The target was a DUF7352 domain-containing protein from Actinomycetes.

Target sequence (residues written without a prefix): MTRAIHRYEVPVDDCWHAVDLTGEIVHVDSRSMHTVEIWAIHGPGEPTRRGFRVYGTGHPIPDDAIHVGTAIPPGGQLVWHLLELPETT

Starting antibody Fv (heavy chain H: and light chain L:, each numbered sequentially): VH: EVQLVQSGAEVKKPGSSVKVSCKASGGTFNDYTISWVRQAPGQGLEWMGGILPIYGTTNYAQKFQGRVTITADESTSTAYMELSSLRSEDTAVYYCARHDFGDYKSPTASWGQGTLVTVSS VL: NFMLTQPHSVSESPGKTVTISCTRSSGSKMGHTVYWYQQRPGSAPTTVIYRYNKRPSGVPDRFSGSIDSSSNSASLTISGLKTEDEADYYCQSGLAFFLYMVFGGGTKLTVL

Computed backbone of the complex, before any changes:
Amino acid sequence: MTRAIHRYEVPVDDCWHAVDLTGEIVHVDSRSMHTVEIWAIHGPGEPTRRGFRVYGTGHPIPDDAIHVGTAIPPGGQLVWHLLELPETT
Amino acid sequence: EVQLVQSGAEVKKPGSSVKVSCKASGGTFNDYTISWVRQAPGQGLEWMGGILPIYGTTNYAQKFQGRVTITADESTSTAYMELSSLRSEDTAVYYCARHDFGDYKSPTASWGQGTLVTVSS
Amino acid sequence: NFMLTQPHSVSESPGKTVTISCTRSSGSKMGHTVYWYQQRPGSAPTTVIYRYNKRPSGVPDRFSGSIDSSSNSASLTISGLKTEDEADYYCQSGLAFFLYMVFGGGTKLTVL
């Protein structure tokens, strides 16, 4: 059984975005101001559909959202926080 | 509803600068960006850059980097766009636009009436 | 760093339906913050669709919008076309809370 780290993207907007993942998220970062990137372990098995949204510092977040990671895009002036809603399929 | 009123038309010589103002009324206090968009005669809309006043952050389209400066004065609800080293191809109508975002409001885009800048010798 | 491609022009008869496409040039997903603007000659643009499928107050329900993830595109659909719908239409993607914006090239709609 072969595992690898795969990269996924979440657009930076005020909307929730679905990403299909099989394994653990190991890093969150951004190399542009408009996209947050997720690195996760990809392996065999059925993917789980997970919902993510980017928030800026100081913006209200849902009470049940879970912090996943924080990224500082190039320029250093902005800070993006990636949150996940716990989902039941 | 936010209304955006821009400064009046200008005639400029090549090599000079222009500064256009955009005053908001009835606006919100929170999550919005003021953008500047121009339109040359017979052409489409071209994004120049924007400012997110709550963070004081600007971003400029690469084409205008080094020639455009966008600022905002929250106390007067006024944004400014300054374009330097003017050329005849900078002749256009310059619009300001406001985009609200976040979960709290039904965001719409508001547009100013436009400011004609004519660059001629 | 990406472009939005629209058809240069479309035409259709009154009472019919037209769809205007807006396709993102890169492989990255188009965000959900997509706006559509109507612009008549000599006037500022006005918003007819925000957040890819929502209508501002006062915009008739014959205007609708959608996103197709498989083609990485957004669409504006106008049903029951009226002569007053003749205008230029622009799509716009707004990312990073509108600190990064891209406009489509515009589509001239002619109502015959």
């Amino acid at each position: 059984m072969t595992r690898a780290i795969h990269r996924y993207e979440v657009p930076v907007d005020d909307c929730w975005h679905a990403v299909d993942l099989t394994g653990e998220i190991v890093h969150v970062d951004s190399r542009s101001m408009h996209t947050v990137e997720i690195w996760a372990i990809h392996g065999p098995g059925e993917p789980t559909r997970r919902g993510f949204r980017v928030y800026g510092t100081g913006h209200p977040i849902p009470d049940d959202a879970i912090h996943v990671g924080t990224a500082i895009p190039p320029g250093g002036q902005l800070v993006w926080h990636l949150l996940e809603l716990p989902e039941t399929t | 509803e936010v209304q955006l009123v821009q400064s009046g038309a200008e005639v400029k010589k090549p090599g000079s600068s222009v500064k256009v103002s955009c005053k908001a009324s009835g606006g919100t206090f929170n999550d919005y960006t003021i953008s500047w968009v121009r339109q040359a005669p017979g052409q489409g809309l071209e994004w120049m850059g924007g400012i997110l006043p709550i963070y004081g952050t600007t971003n400029y389209a690469q084409k205008f980097q080094g020639r455009v400066t966008i600022t905002a004065d929250e106390s007067t609800s006024t944004a400014y766009m300054e374009l330097s080293s003017l050329r005849s191809e900078d002749t256009a109508v310059y619009y300001c636009a406001r985009h609200d975002f976040g979960d709290y409001k039904s965001p719409t885009a508001s547009w100013g009436q436009g400011t004609l800048v004519t660059v001629s010798s | 760093n990406f472009m939005l491609t629209q058809p240069h022009s479309v035409s259709e008869s009154p009472g019919k339906t037209v769809t205007i496409s807006c396709t993102r040039s890169s492989g990255s997903k188009m965000g959900h913050t997509v706006y559509w603007y109507q612009q008549r000659p000599g006037s500022a643009p006005t918003t007819v669709i925000y957040r890819y499928n929502k209508r501002p107050s006062g915009v008739p329900d014959r205007f609708s919008g959608s996103i197709d993830s498989s083609s990485n595109s957004a669409s504006l659909t106008i049903s029951g076309l009226k002569t007053e719908d003749e205008a230029d239409y622009y799509c716009q993607s707004g990312l990073a809370f509108f600190l990064y914006m891209v406009f489509g090239g515009g589509t001239k709609l002619t109502v015959l």

The structures and binding effects below are a prediction model's presumably reasonable guesses, and none was measured.

## Design 1: H:D31Y and L:F97M

With H:D31Y and L:F97M, predicted binding came out weaker than for the starting design. In CDR-L3, L:F97 had rested against target residues V12, D13, D14 and W80, while H:D31 in CDR-H1 only grazed H59. Flexible methionine may have been a poor substitute for the flat ring, but the variant had no reliable pose, and neither edit was tried alone.

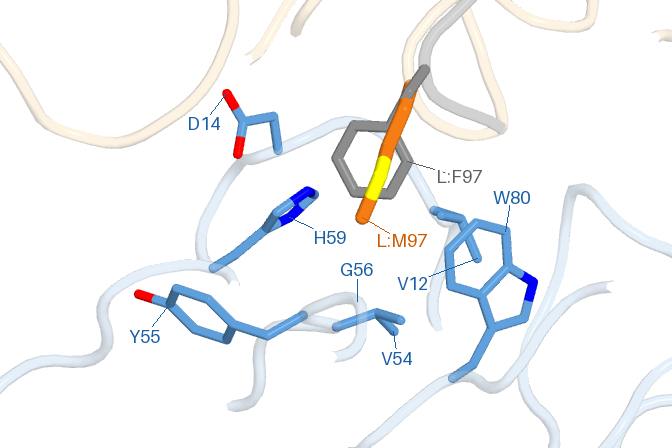
L:F97M near V12, D14, H59 and W80, with the old side chain gray, the new one orange and target residues blue. The close-ups each come from a single predicted structure, whose polar contacts are dashed; the description keeps to bonds found in a majority of the models.

## Design 2: H:F101S and L:L99N

The predicted affinity of the H:F101S and L:L99N variant, set against the start, came out far behind. H:F101 in CDR-H3 had leaned on H59, and L:L99 in CDR-L3 on M33 and L78. The variant could not be placed with confidence, but two polar replacements plausibly gave up useful nonpolar contact.

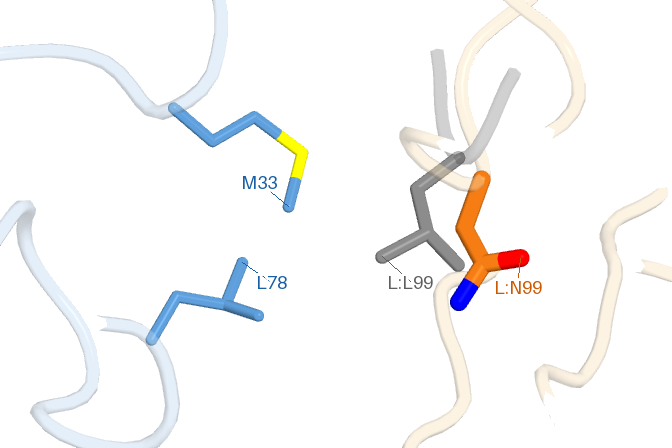
L:L99N, overlaid on the earlier pose, beside M33 and L78.

## Design 3: H:F101E and L:S28A

The binder with H:F101E and L:S28A was a much weaker predicted hit than the start. Glutamate put a negative charge in place of the ring beside H59, while alanine removed the CDR-L1 hydroxyl that had hydrogen-bonded to E9. Either loss could have mattered, and no dependable pose emerged to distinguish them.

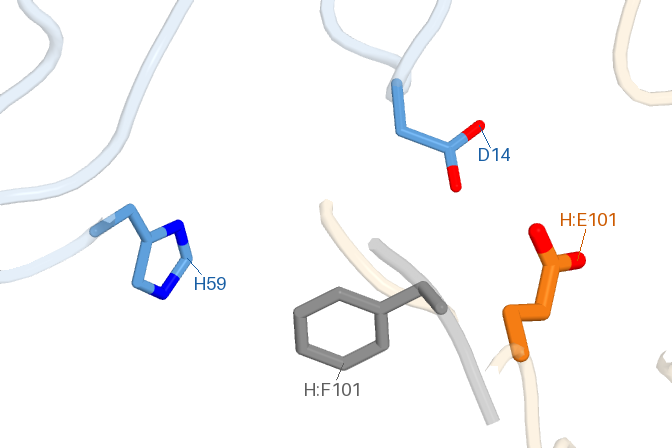
H:F101E, overlaid on the earlier pose, beside D14 and H59.

## Design 4: H:P107Y and L:A96L

With H:P107Y and L:A96L, computed binding came out far weaker than for the start. H:P107 in CDR-H3 had no lasting target contact, but L:A96 had touched M33 and formed a backbone-to-backbone hydrogen bond with V12. Leucine may have crowded that close approach, or losing proline may have reshaped CDR-H3. The new pose was uncertain.

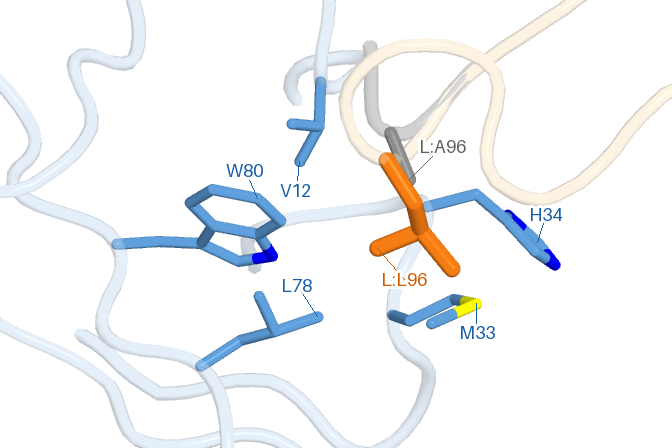
L:A96L, overlaid on the earlier pose, among V12, M33, H34, L78 and W80.

## Design 5: H:D103T and L:F97K

The modelled affinity of the H:D103T and L:F97K variant fell far behind that of the start. Threonine could not keep the salt bridge from H:D103 in CDR-H3 to R53, and lysine brought a charge to the position facing nonpolar V12 and W80. Both were plausible costs, although no trustworthy pose showed the new contacts.

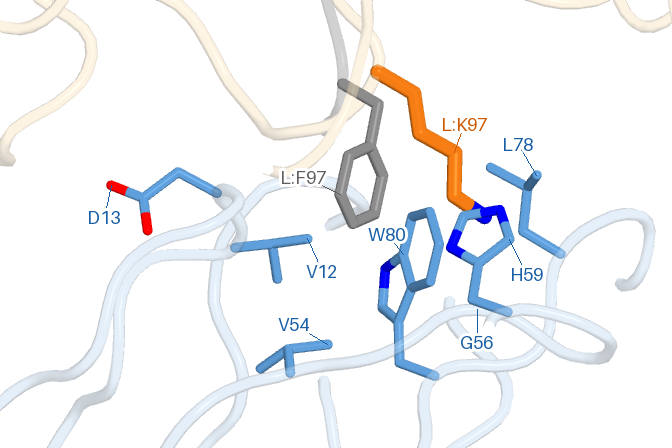
L:F97K, overlaid on the earlier pose, near V12, D13, V54 and W80.

## Design 6: L:H32N and L:Y100T

The binder with L:H32N and L:Y100T was a weaker predicted hit than the start. L:H32 in CDR-L1 had lain against C15 and H17, its backbone bonded to D13, and L:Y100 in CDR-L3 had met H34. Replacing both rings with small polar groups probably reduced the surface covered, though the variant's placement remained unsettled.

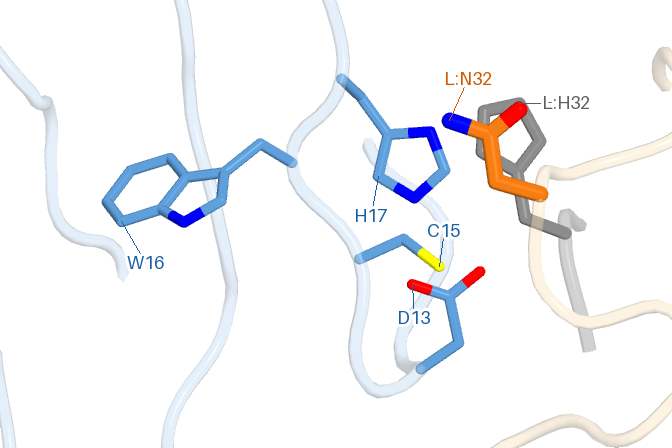
L:H32N beside D13, C15, W16 and H17.

## Design 7: L:T33S and L:G94S

With L:T33S and L:G94S, predicted binding came out far stronger than for the start. L:T33 in CDR-L1 had only skimmed the D13 to C15 loop, whereas serine settled against D13 and hydrogen-bonded to D14. In CDR-L3, L:S94 brushed D13, where glycine had made no consistent contact.

Elsewhere, H:N30 gained a hydrogen bond to the G58 backbone and H:D31 met H59 and P60, while H:G102, L:S28 and L:H32 lost hydrogen bonds. Shedding threonine's methyl group may have eased the fit against the acidic loop, but neither edit could be credited alone. Both were carried forward in the best design so far.

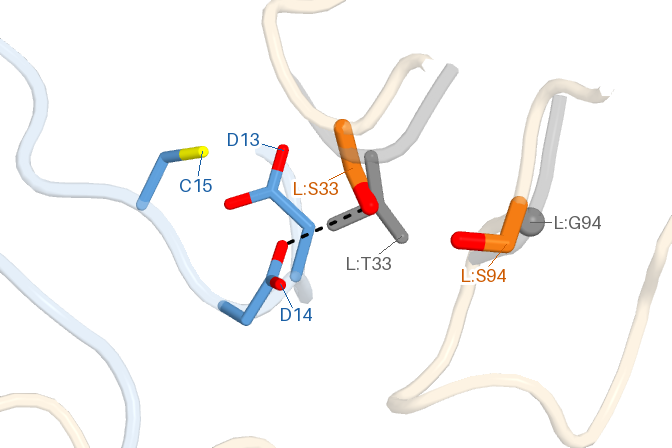
L:T33S and L:G94S beside D13, D14 and C15.

## Design 8: H:P107R and L:M101V

The predicted affinity of the H:P107R and L:M101V variant, set against the best design so far, came out behind. Neither CDR3 position held a steady contact with the target before or after, so direct contacts did not explain the result. L:R51 lost its hydrogen bond to the D14 backbone, suggesting an indirect effect through loop shape.

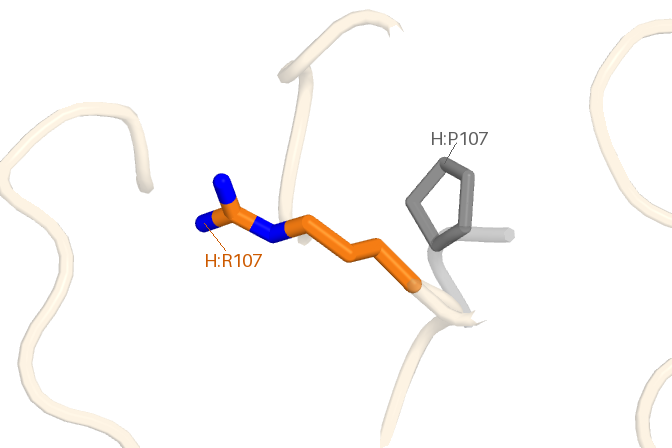
H:P107R, with no target residue near enough to draw.

## Design 9: H:L52M and L:S33N

The binder with H:L52M and L:S33N was a much weaker predicted hit than the best design so far. In CDR-H2, methionine traded faint contacts with L78 and W80 for a faint one with H59. L:N33 bonded to D13 but lost serine's bond to D14, and heavy-chain contacts with G58 and P60 disappeared. The larger amide may have shifted the binder, at a cost that its new hydrogen bonds did not repay.

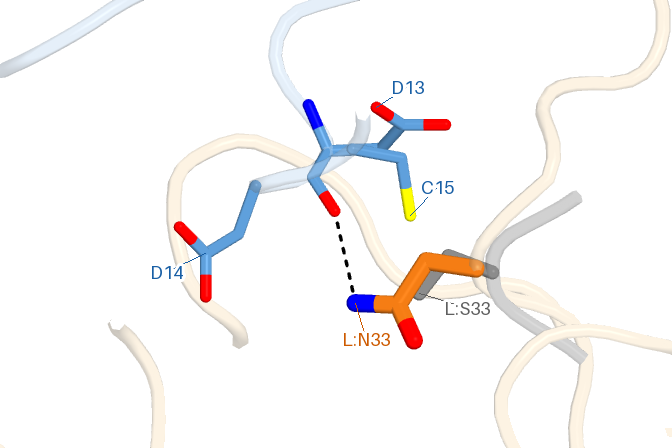
L:S33N beside D13, D14 and C15.

## Design 10: H:F101L and L:Y35E

With H:F101L and L:Y35E, modelled binding came out far weaker than for the best design so far. H:F101 had pressed against D14 and H59, with a backbone hydrogen bond to R53, whereas leucine scarcely reached the first two. L:Y35 in CDR-L1 had hydrogen-bonded to D14, but glutamate found no stable partner. Placing another acid near that aspartate was probably unfavorable.

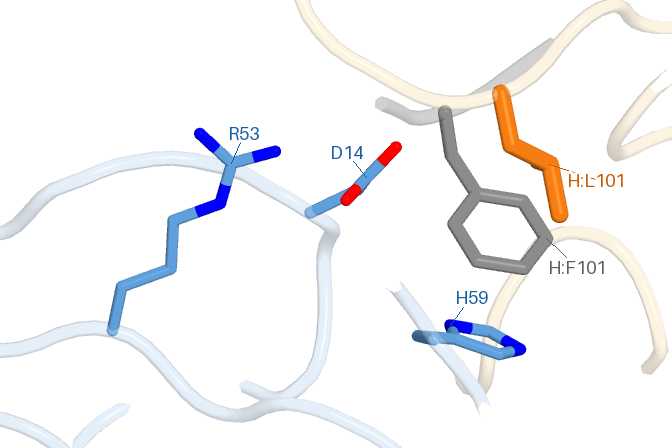
H:F101L beside D14, R53 and H59.

## Design 11: H:L52F and L:R51H

The computed affinity of the H:L52F and L:R51H variant came out far behind that of the best design so far. H:F52 only grazed H59, giving up leucine's slight contact with L78 and W80. In CDR-L2, L:H51 still touched D14 and C15 and hydrogen-bonded to D14, but arginine's salt bridge was gone. Shorter and mostly neutral, histidine likely suited this acidic spot less well.

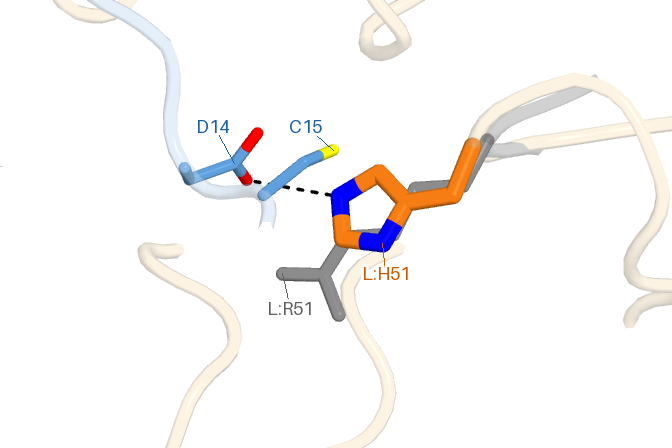
L:R51H beside D14 and C15.

## Design 12: H:N30K and H:Y104E

The binder with H:N30K and H:Y104E was a far weaker predicted hit than the best design so far. H:N30 in CDR-H1 had bonded to the G58 backbone, and H:Y104 in CDR-H3 had rested on P60. Neither charged replacement kept a regular contact, and H:I54 also left G58 and H59. This stretch of the target seemed to offer the new charges no partner.

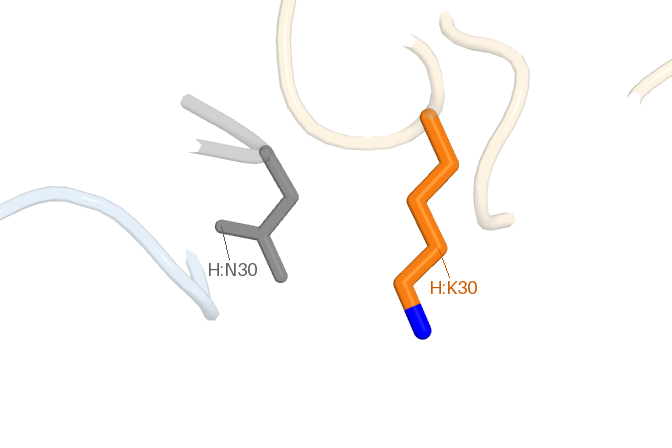
H:N30K, with the old binder overlaid on the new pose and no target residue near enough to draw.

## Design 13: H:F29Y and L:F97I

With H:F29Y and L:F97I, predicted binding came out far weaker than for the best design so far. H:F29 in CDR-H1 had merely brushed P60, whereas L:F97 had nestled among V12, D13, V54 and W80. No reliable pose was found. Alongside the methionine and lysine variants, this suggested a need for the aromatic ring beyond mere hydrophobicity, though each variant carried a second edit.

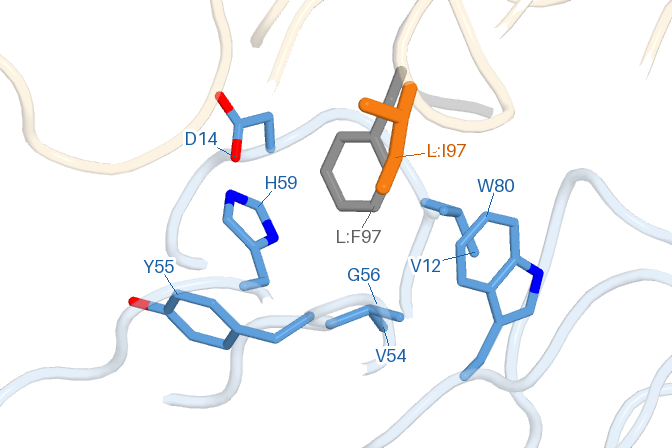
L:F97I near V12, V54, Y55 and W80.

## Design 14: H:L52W and H:F101L

The expected affinity of the H:L52W and H:F101L variant, set against the best design so far, came out far behind. Tryptophan made fuller contact than H:L52 had, reaching H59, L78 and W80. However, H:L101 kept only H59, losing D14 and R53, and H:N30 lost its bond to G58. Either tryptophan's bulk displaced its neighbors, or its added contact may have been too little to offset losing phenylalanine.

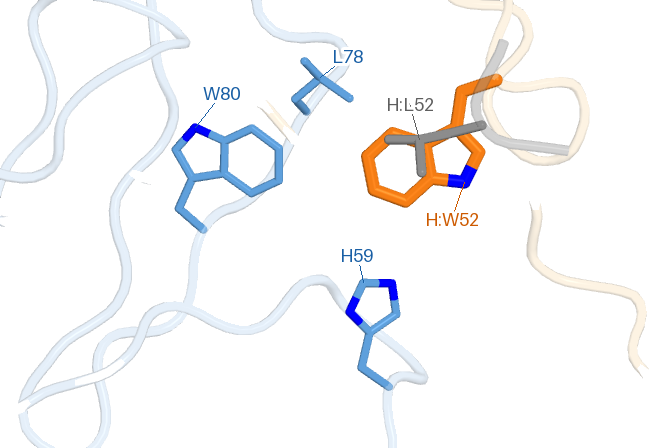
H:L52W beside H59, L78 and W80.

## Design 15: H:T57V and L:H32K

The binder with H:T57V and L:H32K was a stronger predicted hit than the best design so far. In CDR-H2, valine kept threonine's contact with L78 and added Q77. L:K32 stayed against C15 and gained a hydrogen bond to the W16 backbone. A methyl in place of a hydroxyl plausibly suited L78, while lysine offered a long, flexible hydrogen-bond donor. Their shares were unknown, and both edits were carried forward.

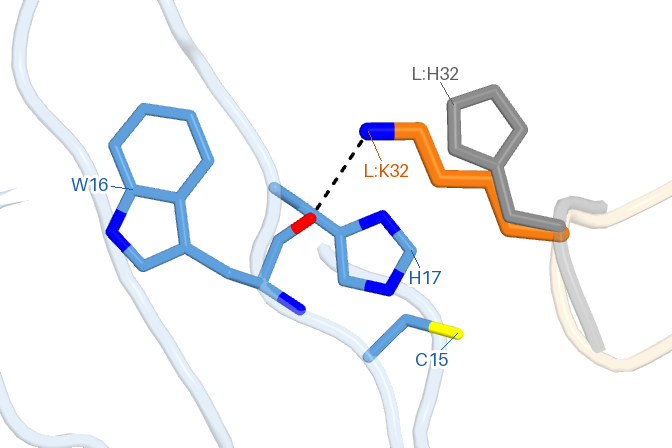
L:H32K beside C15, W16 and H17.

## Design 16: H:D100R and L:G31S

With H:D100R and L:G31S, computed binding came out stronger than for the best design so far. Neither H:D100 nor its replacement in CDR-H3 engaged the target steadily, and L:S31 in CDR-L1 added only a light touch on D13. Elsewhere, H:Y55 gained a hydrogen bond to H59, and the backbones of H:G102 and L:K32 bonded to D14 and D13, respectively. H:D31 left H59 and P60, and H:F101 lost its bond to R53.

The gain may have been indirect, through loop shape or a more positive binder facing an acidic loop. Both edits were kept.

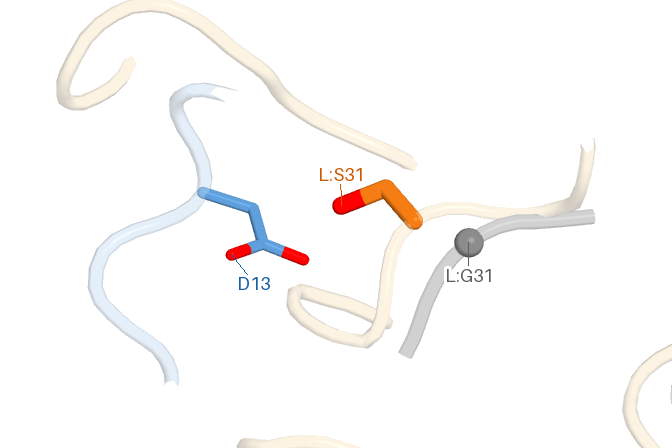
L:G31S beside D13.

## Design 17: H:Y55W and L:S33G

The predicted affinity of the H:Y55W and L:S33G variant came out about even with that of the best design so far. In CDR-H2, tryptophan kept the hydrogen bond to the T57 backbone and spread over G56, H59, L78 and W80, but lost tyrosine's bond to H59. Glycine replaced serine's packing against D13 with a backbone hydrogen bond. Gains and losses apparently balanced, and neither edit was kept.

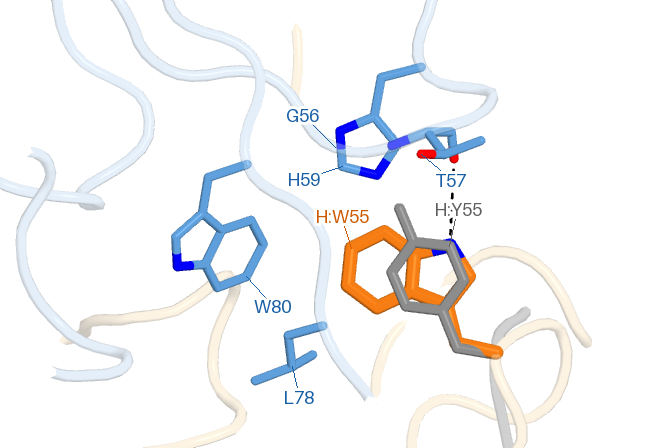
H:Y55W among G56, T57, H59, L78 and W80.

## Design 18: H:V57L and L:L95G

The binder with H:V57L and L:L95G was a much weaker predicted hit than the best design so far. H:L57 touched Q77 and L78 as valine had. In CDR-L3, L:L95 had rested on H34, but glycine only skimmed V12 and H34. H:N59 also lost M33, and L:L99 lost L78. A gap and a looser loop left by glycine seemed the likelier cause, though leucine's extra bulk could have contributed.

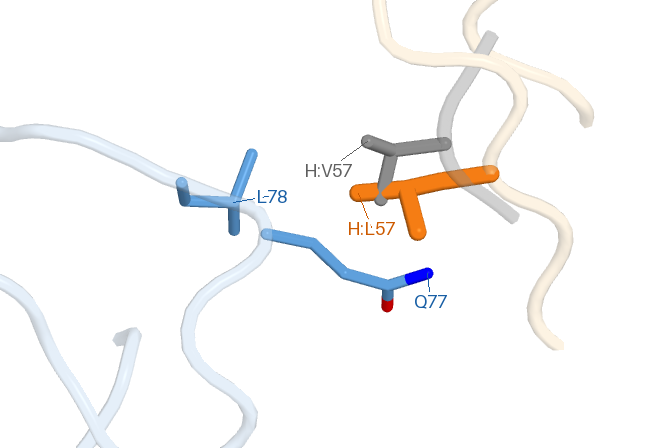
H:V57L beside Q77 and L78.

## The final design and what the target favored

Design 16 was the best overall, with predicted binding far stronger than at the start. It carried H:T57V, H:D100R, L:G31S, L:H32K, L:T33S and L:G94S.

Final sequence: VH: EVQLVQSGAEVKKPGSSVKVSCKASGGTFNDYTISWVRQAPGQGLEWMGGILPIYGVTNYAQKFQGRVTITADESTSTAYMELSSLRSEDTAVYYCARHRFGDYKSPTASWGQGTLVTVSS VL: NFMLTQPHSVSESPGKTVTISCTRSSGSKMSKSVYWYQQRPGSAPTTVIYRYNKRPSGVPDRFSGSIDSSSNSASLTISGLKTEDEADYYCQSSLAFFLYMVFGGGTKLTVL

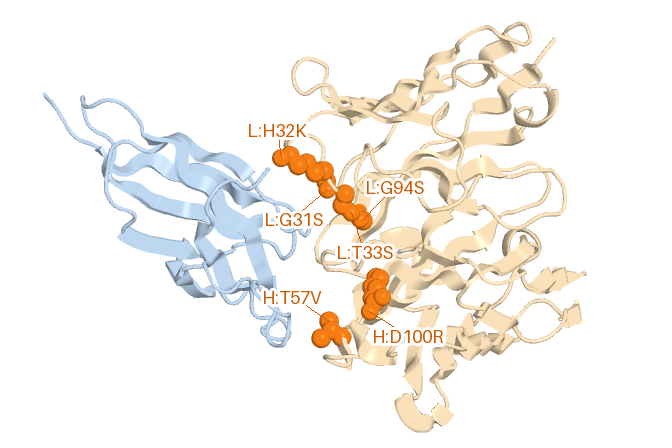
The final complex, with the target pale blue, the binder pale orange and side chains that differ from the start as orange spheres.

Because edits came in pairs, preferences at single positions remained inferences. The predictions favored aromatic rings at L:F97, against V12 and W80, and at H:F101, against H59, with an aromatic hydrogen-bond donor at H:Y55 by the T57 backbone. Around these, they favored nonpolar contact from H:V57 and L:L99 on L78, and from L:L95 and L:Y100 on H34, with a small L:A96 beside V12.

Along D13 to H17, they favored a small residue at L:S33 and long, positive side chains at L:K32 and L:R51, while acidic H:D103 complemented R53. They disfavored replacing either phenylalanine, making the nonpolar contacts polar or charged, enlarging L:S33 or L:A96, stripping L:L95 to glycine, and adding negative charge near D14.